Interviewer: The target is the NIF system FeS cluster assembly NifU N-terminal domain-containing protein from the Microgenomates group.

Target sequence: MSDLYQAVLLDELKHPQHKQSLPDPDSVARAVNVSCGDDLTVYLKFSSDQTILDIGWQGNGCAIAQVTMSLLSAHIQGKRVKDVMALTQSDLENLIGIKQISLGRVKCLMLGLEAVQRAIQKTKK

Starting minibinder: QNQEEEELIERYANEHFLKRFIRYLFRRANPKLKKELKKIQAELAKAKPDDLKEIMRKLLNVHKKIEKEQQQ

Modelled complex:
């Protein structure tokens, strides 16, 4: 991993995107990784055409969990709910720029997406 | 040298990293370089895949200028 990649990753960790609650969210969901103590809460607001109008998040976790949540929040704003539900581990690996993530770090990587997808699913009935 | 830059370009000239790199550089740049970064950011918003390597080269040049300033 290059020194440049590590510096940019650290910068994202120190200055996360969308790390705040939302006023009057349409949905709120929490995801936890008990073994690592990761804990993320996601706030979503939807448009009438089923897109992510706004997103906020709060919580703590390992660097991978927080950086991934930060990048994911920026990535999915304005995206269709359908497309967000279709995101995969590979999409998140590409988003953060990590190939071959260790088994133990997969849970950290996926935690934010789990919270987002739970928040989306809560609005279905 | 150029080899190191070409490795960085091949590995990191993608939309996801370029957006992060711009955020990283903007936080560290003087006002003159911030103006340059805003131009590059606008280029990225309109960029096609073939444009991404050139954008990465421009960002690496800004990075070098920032590093020189910090060493003085």
């Amino acid at each position: 991993m290059s020194d440049l990649y590590q510096a940019v990753l650290l910068d994202e960790l120190k200055h996360p995107q969308h790390k705040q609650s939302l006023p009057d969210p349409d949905s709120v969901a929490r995801a936890v990784n008990v073994s690592c103590g990761d804990d993320l809460t996601v706030y979503l607001k939807f448009s009438s055409d089923q897109t992510i109008l706004d997103i906020g998040w709060q919580g703590n976790g390992c660097a991978i969990a927080q950086v991934t949540m930060s990048l994911l929040s920026a990535h999915i704003q304005g995206k269709r709910v359908k497309d967000v539900m279709a995101l995969t581990q590979s999409d998140l690996e590409n988003l953060i720029g990590i190939k071959q993530i260790s088994l133990g770090r997969v849970k950290c990587l996926m935690l934010g997406l789990e919270a987002v997808q739970r928040a989306i699913q809560k609005t279905k009935k | 040298q150029n080899q190191e830059e070409e490795e960085l370009i091949e590995r990191y000239a993608n939309e996801h990293f370029l957006k992060r790199f711009i955020r990283y550089l903007f936080r560290r740049a003087n006002p003159k370089l911030k103006k340059e970064l805003k131009k590059i950011q606008a280029e990225l918003a309109k960029a096609k895949p073939d444009d991404l390597k050139e954008i990465m080269r421009k960002l690496l040049n800004v990075h070098k200028k920032i590093e020189k300033e910090q060493q003085q």

Designer: All structures and binding effects here are computed predictions, not measurements.

Interviewer: The first mutant changes the binder's Arg11 to Glu, Arg20 to His and Phe21 to Leu. Arg11 has no lasting contact, Arg20 meets target Leu71, Leu95 and Ile96, and Phe21 meets target Leu4. Beneficial, detrimental or neutral?

Designer: Predicted beneficial, so this becomes the parent sequence. On the target, Glu11 grazes Lys99, His20 gives up Ile96 but keeps Leu71 and a hydrogen bond to Leu95's backbone, and Leu21 keeps Leu4. Binder His63 now reaches that leucine too. Glutamate may suit the nearby lysine, but no substitution can take sole credit.

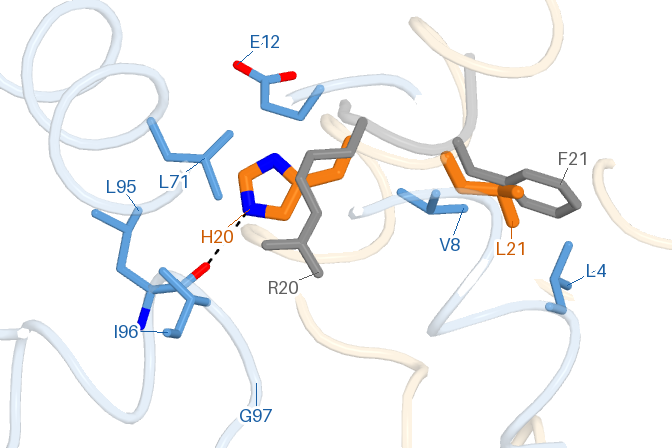
Arg20 to His and Phe21 to Leu near target Leu4, Leu71 and Leu95, with old side chains gray, new ones orange and target residues blue. Only one of the repeated predictions is pictured each time, with dashes for its possible hydrogen bonds; a bond that most other predictions lack is treated as absent in the text.

Interviewer: Take Glu4 to Gln, Arg23 to Tyr and His63 to Phe. Glu4 is free and His63 meets target Leu4. Arg23 salt-bridges target Glu12, hydrogen-bonds to target His15's backbone and lies against target Gln17. A better or worse binder?

Designer: Much worse, as predicted, with no reliable placement on the target. Tyrosine cannot form that salt bridge, a plausible cause.

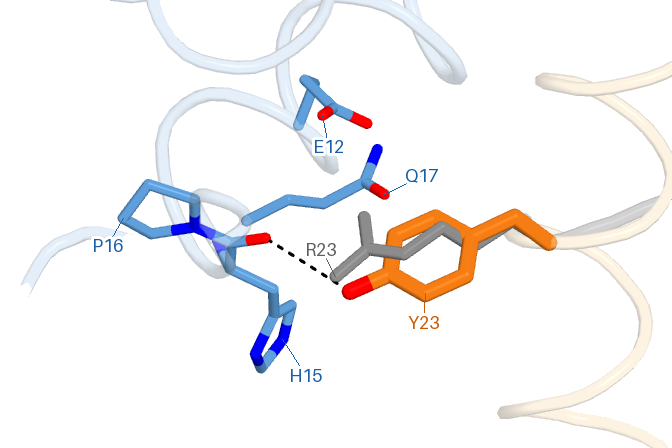
Arg23 to Tyr near target Glu12, His15 and Gln17.

Interviewer: Is Leu8 to Phe, with Asn30 to Ser and His63 to Asn, an upgrade? Leu8 touches target Met1, Asn30 nothing, and His63 target Leu4.

Designer: It's a predicted sideways move, so the parent sequence stays. Phe8 meets target Leu4, Asn63 only grazes it, and Ser30 stays free. Binder Arg28 loses its salt bridge to target Asp11. Gains and losses may cancel.

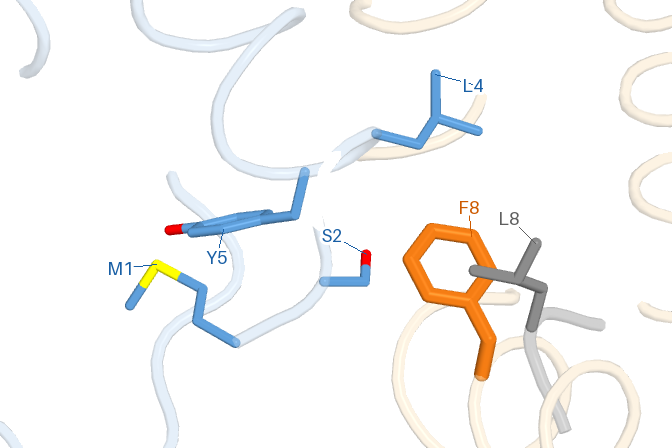
Leu8 to Phe near target Met1 and Leu4.

Interviewer: How would you label Glu11 to Met, Tyr12 to Leu and His20 to Thr? The old residues meet target Lys99, Tyr5, and Leu71 with Leu95, respectively.

Designer: Detrimental in the prediction. Met11 and Leu12 keep the same partners. Thr20 touches target Val8 and Leu71 but loses the hydrogen bond to Leu95, perhaps because it is too short.

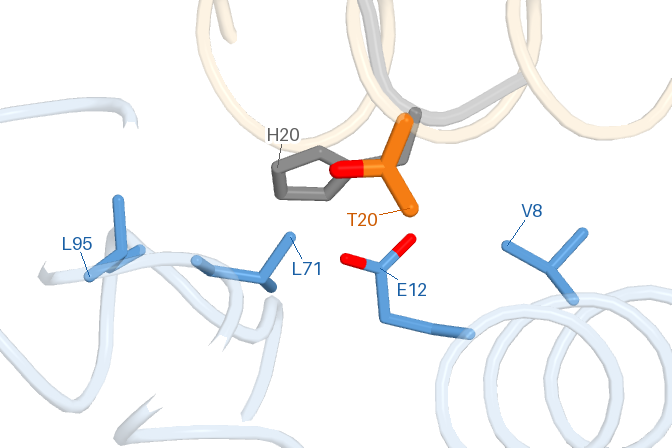
His20 to Thr near target Val8, Leu71 and Leu95.

Interviewer: Consider Glu11 to Lys, His16 to Arg and Phe17 to Leu. Glu11 grazes target Lys99, His16 rests on target Asn94 and Leu95, and Phe17 on target Tyr5 and Val8. Better or worse?

Designer: A worse binder, computationally. Arg16 loses target Asn94, and Leu17 trades target Val8 for Gly97. Lys11 leaves target Lys99, possibly because like charges repel.

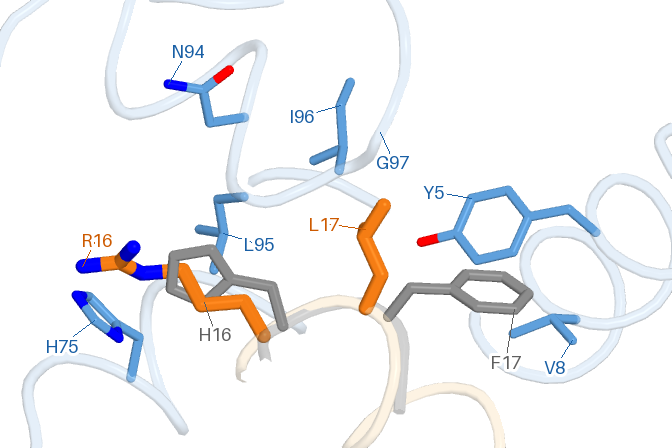
Phe17 to Leu and His16 to Arg near target Tyr5, Asn94 and Leu95.

Interviewer: Do Glu4 to Gln, Tyr24 to Trp and Arg28 to Ala make an upgrade? Glu4 is free, Tyr24 covers target Ala7, Val8 and Asp11, and Arg28 salt-bridges that aspartate.

Designer: No, a large predicted downgrade. The salt bridge goes, and Trp24 adds target Leu4 while binder Leu21 and His63 lose it. The bigger ring may crowd out its neighbors.

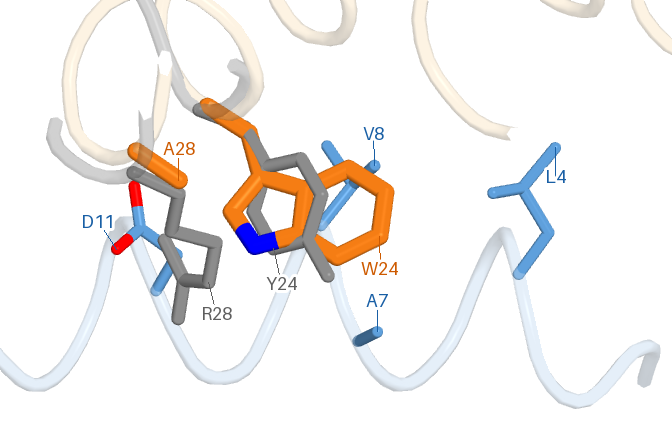
Tyr24 to Trp and Arg28 to Ala near target Leu4 and Asp11.

Interviewer: Which label fits Leu8 to Val, Arg23 to Pro and Arg27 to Phe? Leu8 touches target Met1, Arg23 pairs with target Glu12, and Arg27 pairs with target Asp11 while resting on target His15.

Designer: Strongly detrimental, with no dependable complex predicted. Both charge pairs become impossible, and proline probably disrupts the binder's second helix.

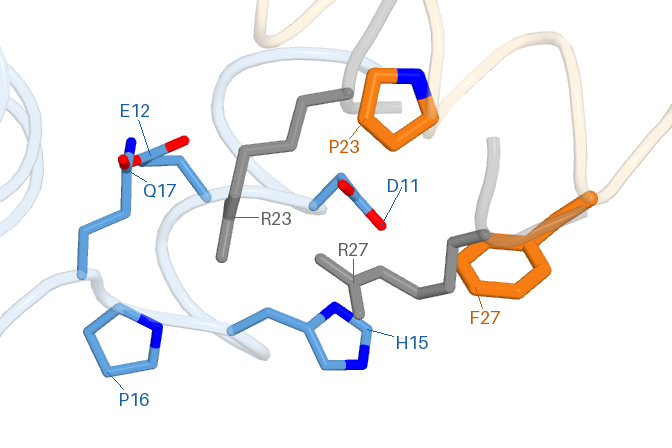
Arg23 to Pro and Arg27 to Phe near target Asp11, Glu12 and His15.

Interviewer: Do Glu4 to Phe, Glu11 to Gln and Arg23 to Tyr give a better or worse binder? Glu4 is free, Glu11 grazes target Lys99, and Arg23 holds target Glu12, His15 and Gln17.

Designer: A far worse one is predicted, and its position is uncertain. Tyr23 is suspect again, though both mutants carrying it also replace Glu4.

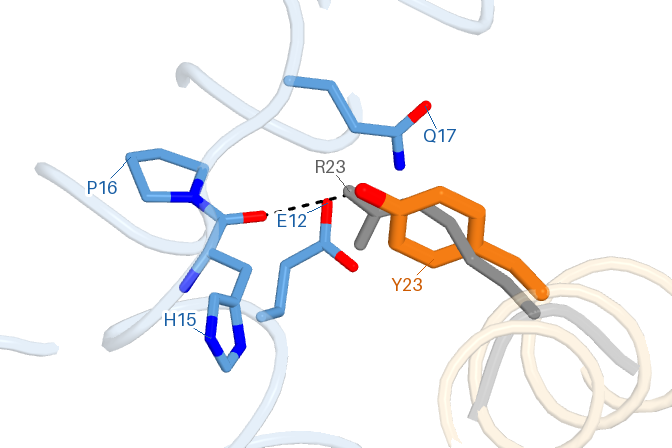
Arg23 to Tyr beside target Glu12, His15 and Gln17.

Interviewer: Is Leu8 to Phe, with Ile9 to Val and Phe17 to Met, an upgrade? Leu8 touches target Met1, Ile9 nothing, and Phe17 target Tyr5 and Val8.

Designer: Yes, a predicted upgrade, and all three carry into the new parent sequence. Phe8 spans target Met1 and Leu4, Val9 stays free, and Met17 meets target Tyr5 and Gly97. A broad ring and a flexible chain may fit this greasy patch well together. Phe8 also appeared in a neutral mutant, so its companions seem to matter.

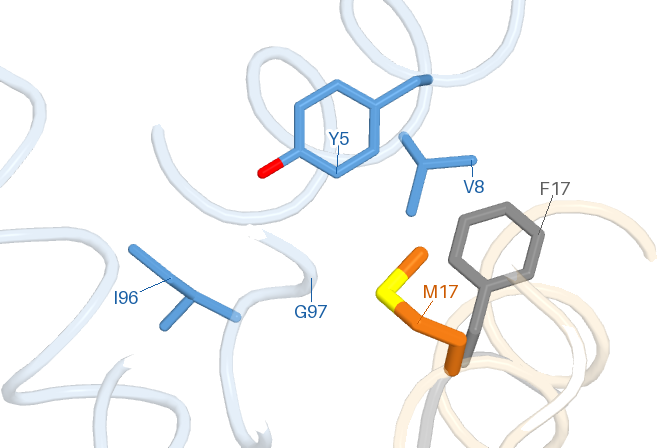
Phe17 to Met near target Tyr5, Val8 and Gly97.

Interviewer: What label goes to Glu4 to Gly, Phe8 to Leu and Tyr24 to Ala? Glu4 now grazes target Met1, Phe8 spans target Met1 and Leu4, and Tyr24 covers target Leu4, Ala7, Val8 and Asp11.

Designer: Heavily detrimental, with no convincing arrangement predicted. Leu8 served in earlier parent sequences, so I suspect the missing tyrosine ring, or glycine loosening the first helix.

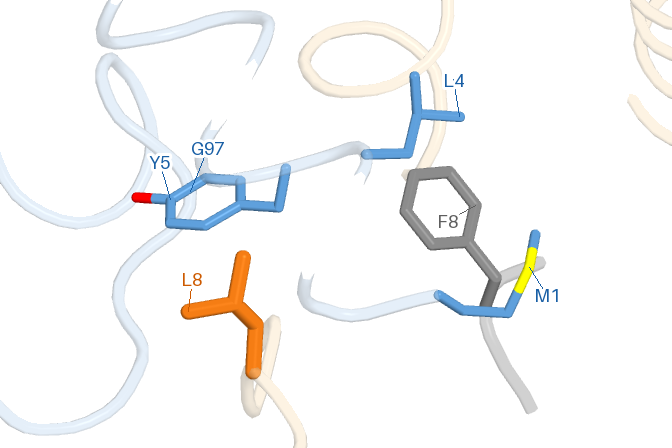
Phe8 to Leu near target Met1 and Leu4, with the mutant laid onto the earlier pose.

Interviewer: Take Tyr12 to Val, Met17 to Asn and Tyr24 to Val. Tyr12 and Met17 share target Tyr5, and Tyr24 lies along the target helix from Leu4 to Asp11. Better or worse?

Designer: Far worse in the prediction, which cannot place it reliably. All three side chains shrink, probably removing too much hydrophobic cover.

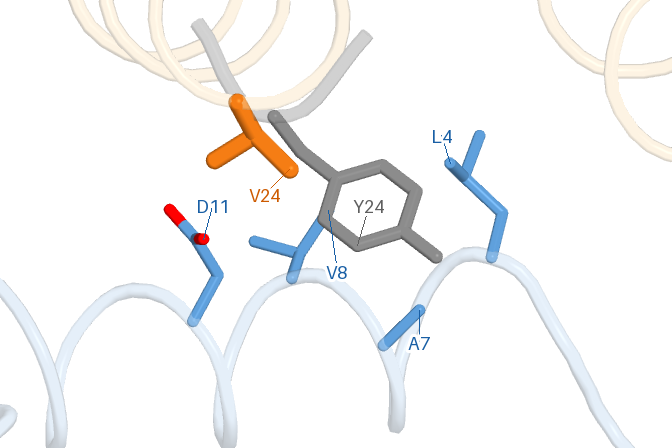
Tyr24 to Val near target Leu4, Ala7, Val8 and Asp11.

Interviewer: Would Glu5 to Val, Arg23 to Gln and Arg27 to Glu be an upgrade? Glu5 rests on target Met1, and the arginines pair with target Glu12 and Asp11.

Designer: No, a steep predicted downgrade. Val5 only brushes target Met1, and Gln23 and Glu27 hold nothing. The binder shifts: its Glu11 finds target His75 and its Phe8 target Val8, while its His16 leaves target Asn94 and Leu95. Putting an acid where the target is already acidic likely contributes.

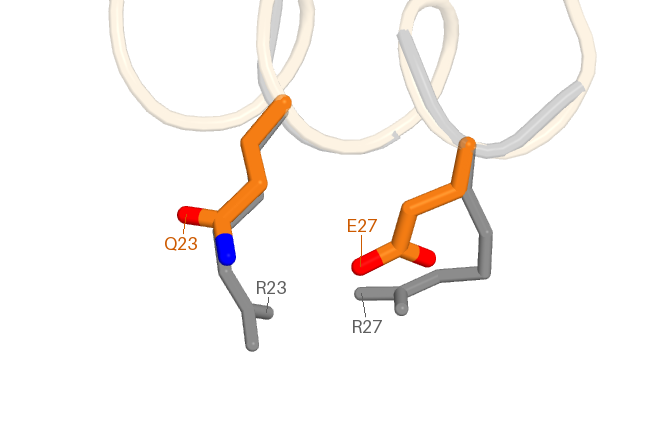
Arg23 to Gln and Arg27 to Glu, with the old binder laid onto the new pose and no target residue close enough to draw.

Interviewer: How do you label Glu4 to Arg, Phe8 to Tyr and Arg23 to Lys? Glu4 grazes target Met1, Phe8 meets target Met1 and Leu4, and Arg23 holds target Glu12, His15 and Gln17.

Designer: Predicted to be sharply detrimental. Yet all three positions keep their partners, and Lys23 adds a salt bridge to target Asp11. The contacts don't explain this one.

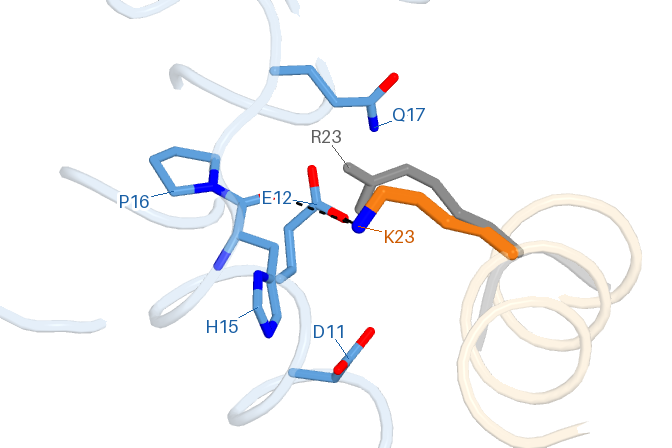
Arg23 to Lys near target Asp11, Glu12 and His15.

Interviewer: Better or worse with Glu4 to Ala, Glu11 to Arg and Leu21 to Phe? The old residues touch target Met1, Lys99 and Leu4, respectively.

Designer: Worse, by prediction, although Phe21 adds target Val8 and binder Met17 gains target Ile96. Arg11 only skims target Lys99, and the reversed charge may outweigh the extra packing.

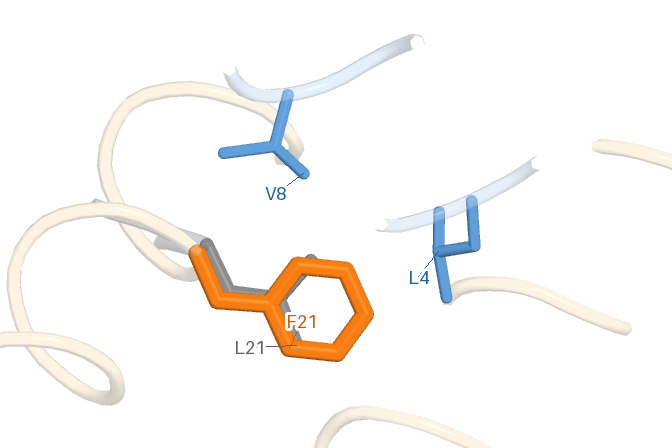
Leu21 to Phe near target Leu4 and Val8.

Interviewer: Are Glu11 to Arg, Met17 to Arg and Tyr24 to Phe an upgrade? Glu11 meets target Lys99, Met17 target Tyr5 and Gly97, and Tyr24 the target helix from Leu4 to Asp11.

Designer: No, a computed downgrade. Phe24 keeps the same partners, and Arg17 adds hydrogen bonds to target Asn94. Arg11 loses target Lys99, so added positive charge near that lysine may again be the cost.

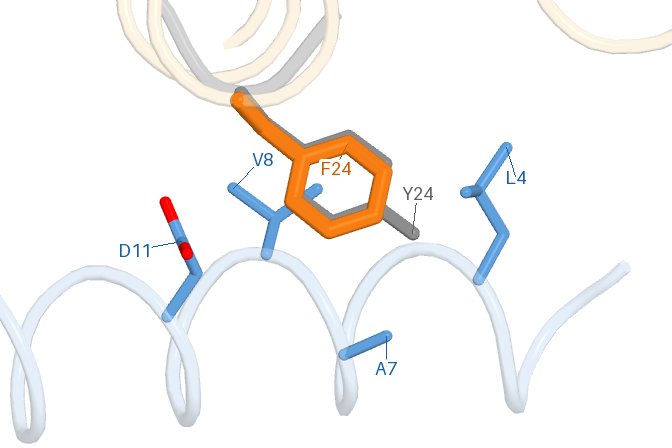
Tyr24 to Phe near target Leu4, Ala7, Val8 and Asp11.

Interviewer: Choose a label for Glu4 to Tyr, Arg23 to Lys and Leu60 to Met. Glu4 and Leu60 graze target Met1, Leu60 also target Leu4, and Arg23 holds target Glu12, His15 and Gln17.

Designer: Very detrimental, as modelled. Tyr4 and Met60 lose touch, and binder Phe8 swaps target Met1 for Ser2. Lys23 again keeps arginine's partners and adds target Asp11. Charge alone may not suffice there, but both Lys23 mutants also replace Glu4.

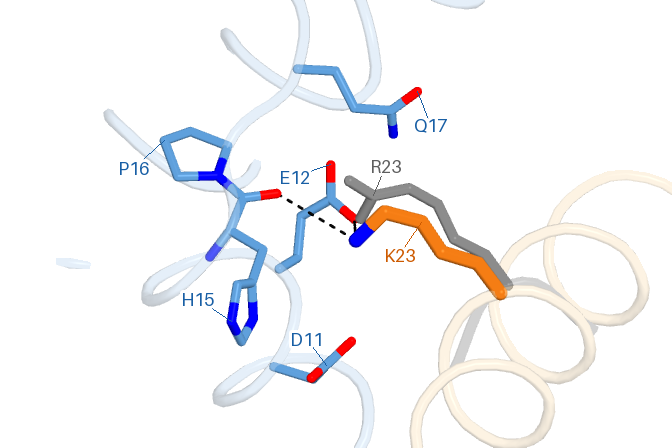
Arg23 to Lys beside target Asp11, Glu12 and Gln17.

Interviewer: Consider Glu11 to Ala, His20 to Phe and His63 to Asn. Glu11 meets target Lys99, His20 target Leu71 and Leu95's backbone, and His63 target Leu4. A better or worse binder?

Designer: The prediction says worse. Ala11 and Asn63 only brush their partners. Phe20 spreads across target Val8, Leu9, Glu12, Val67 and Leu71 but lacks the backbone hydrogen bond. As with Thr20, that loss may matter.

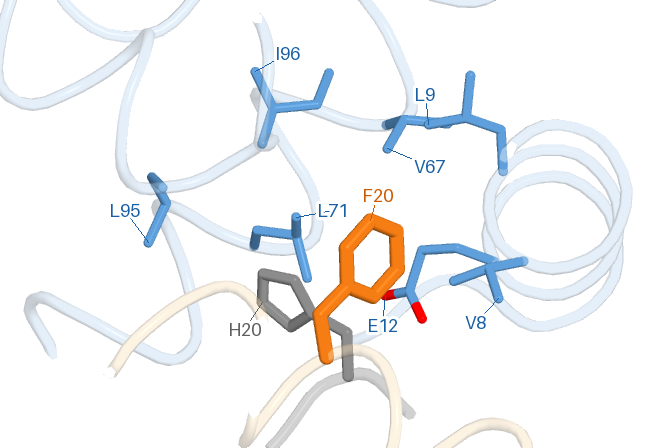
His20 to Phe near target Val8, Val67, Leu71 and Leu95.

Interviewer: Do Glu4 to Ala, Arg27 to Gln and Leu60 to Ile amount to an upgrade? Glu4 and Leu60 graze target Met1, while Arg27 salt-bridges target Asp11 and rests on target His15.

Designer: No, a major predicted downgrade, without a trustworthy pose. Ala4 was in a milder loss earlier, so I suspect the missing salt bridge, though Ile60 could contribute.

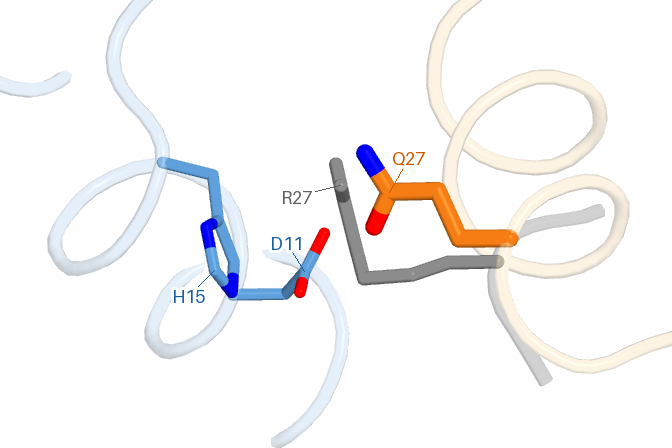
Arg27 to Gln near target Asp11 and His15.

Interviewer: And your label for Glu4 to Asp, Met17 to His and Arg23 to Ile? Glu4 grazes target Met1, Met17 meets target Tyr5 and Gly97, and Arg23 holds target Glu12, His15 and Gln17.

Designer: Predicted detrimental. Asp4 is free, His17 keeps methionine's partners, and Ile23 merely brushes target Gln17. Binder Arg27 takes over the hydrogen bond to target His15's backbone, which may cushion the loss.

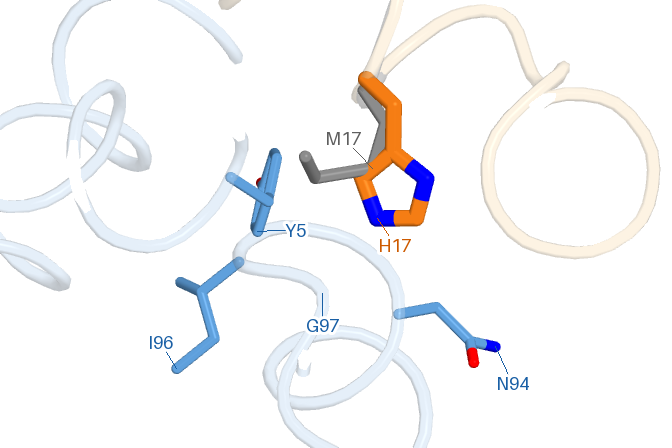
Met17 to His near target Tyr5 and Gly97.

Interviewer: Which design comes out best overall?

Designer: The parent sequence carrying Leu8 to Phe, Ile9 to Val, Arg11 to Glu, Phe17 to Met, Arg20 to His and Phe21 to Leu. It is predicted to bind better than the start, with a confidently modelled interface.

Final sequence: QNQEEEEFVEEYANEHMLKHLIRYLFRRANPKLKKELKKIQAELAKAKPDDLKEIMRKLLNVHKKIEKEQQQ

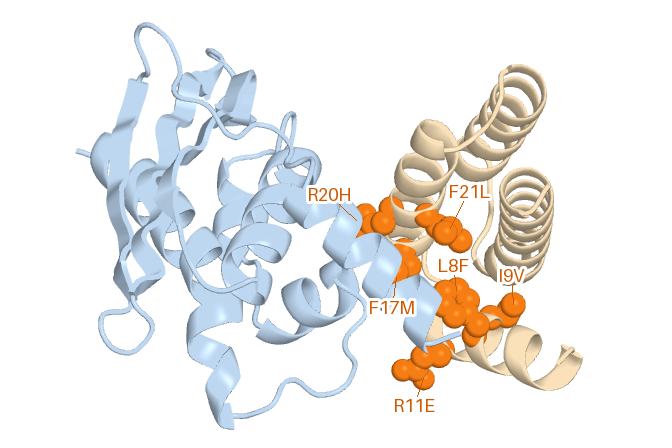
The final complex, with the target pale blue, the binder pale orange and side chains that differ from the start as orange spheres.

Interviewer: What does this target want from a binder?

Designer: The predictions favor hydrophobic cover over target Met1, Leu4, Tyr5 and Val8, supplied by binder Phe8, Tyr12, Met17, Leu21 and Tyr24, with His63 alongside. They favor arginines at binder positions 23 and 27, facing target Glu12 and Asp11. Binder His16 rests on target Asn94 and Leu95, His20 supplies a backbone hydrogen bond there, and Glu11 suits target Lys99.

They disfavor replacing either arginine, even Arg23 with lysine, putting positive charge at binder position 11, and shrinking or enlarging Tyr24. Every mutant replacing binder Glu4 also fares worse, despite its scant contact. Substitutions always come in groups here, so these preferences are inferences, and extra contacts alone do not ensure better predicted binding.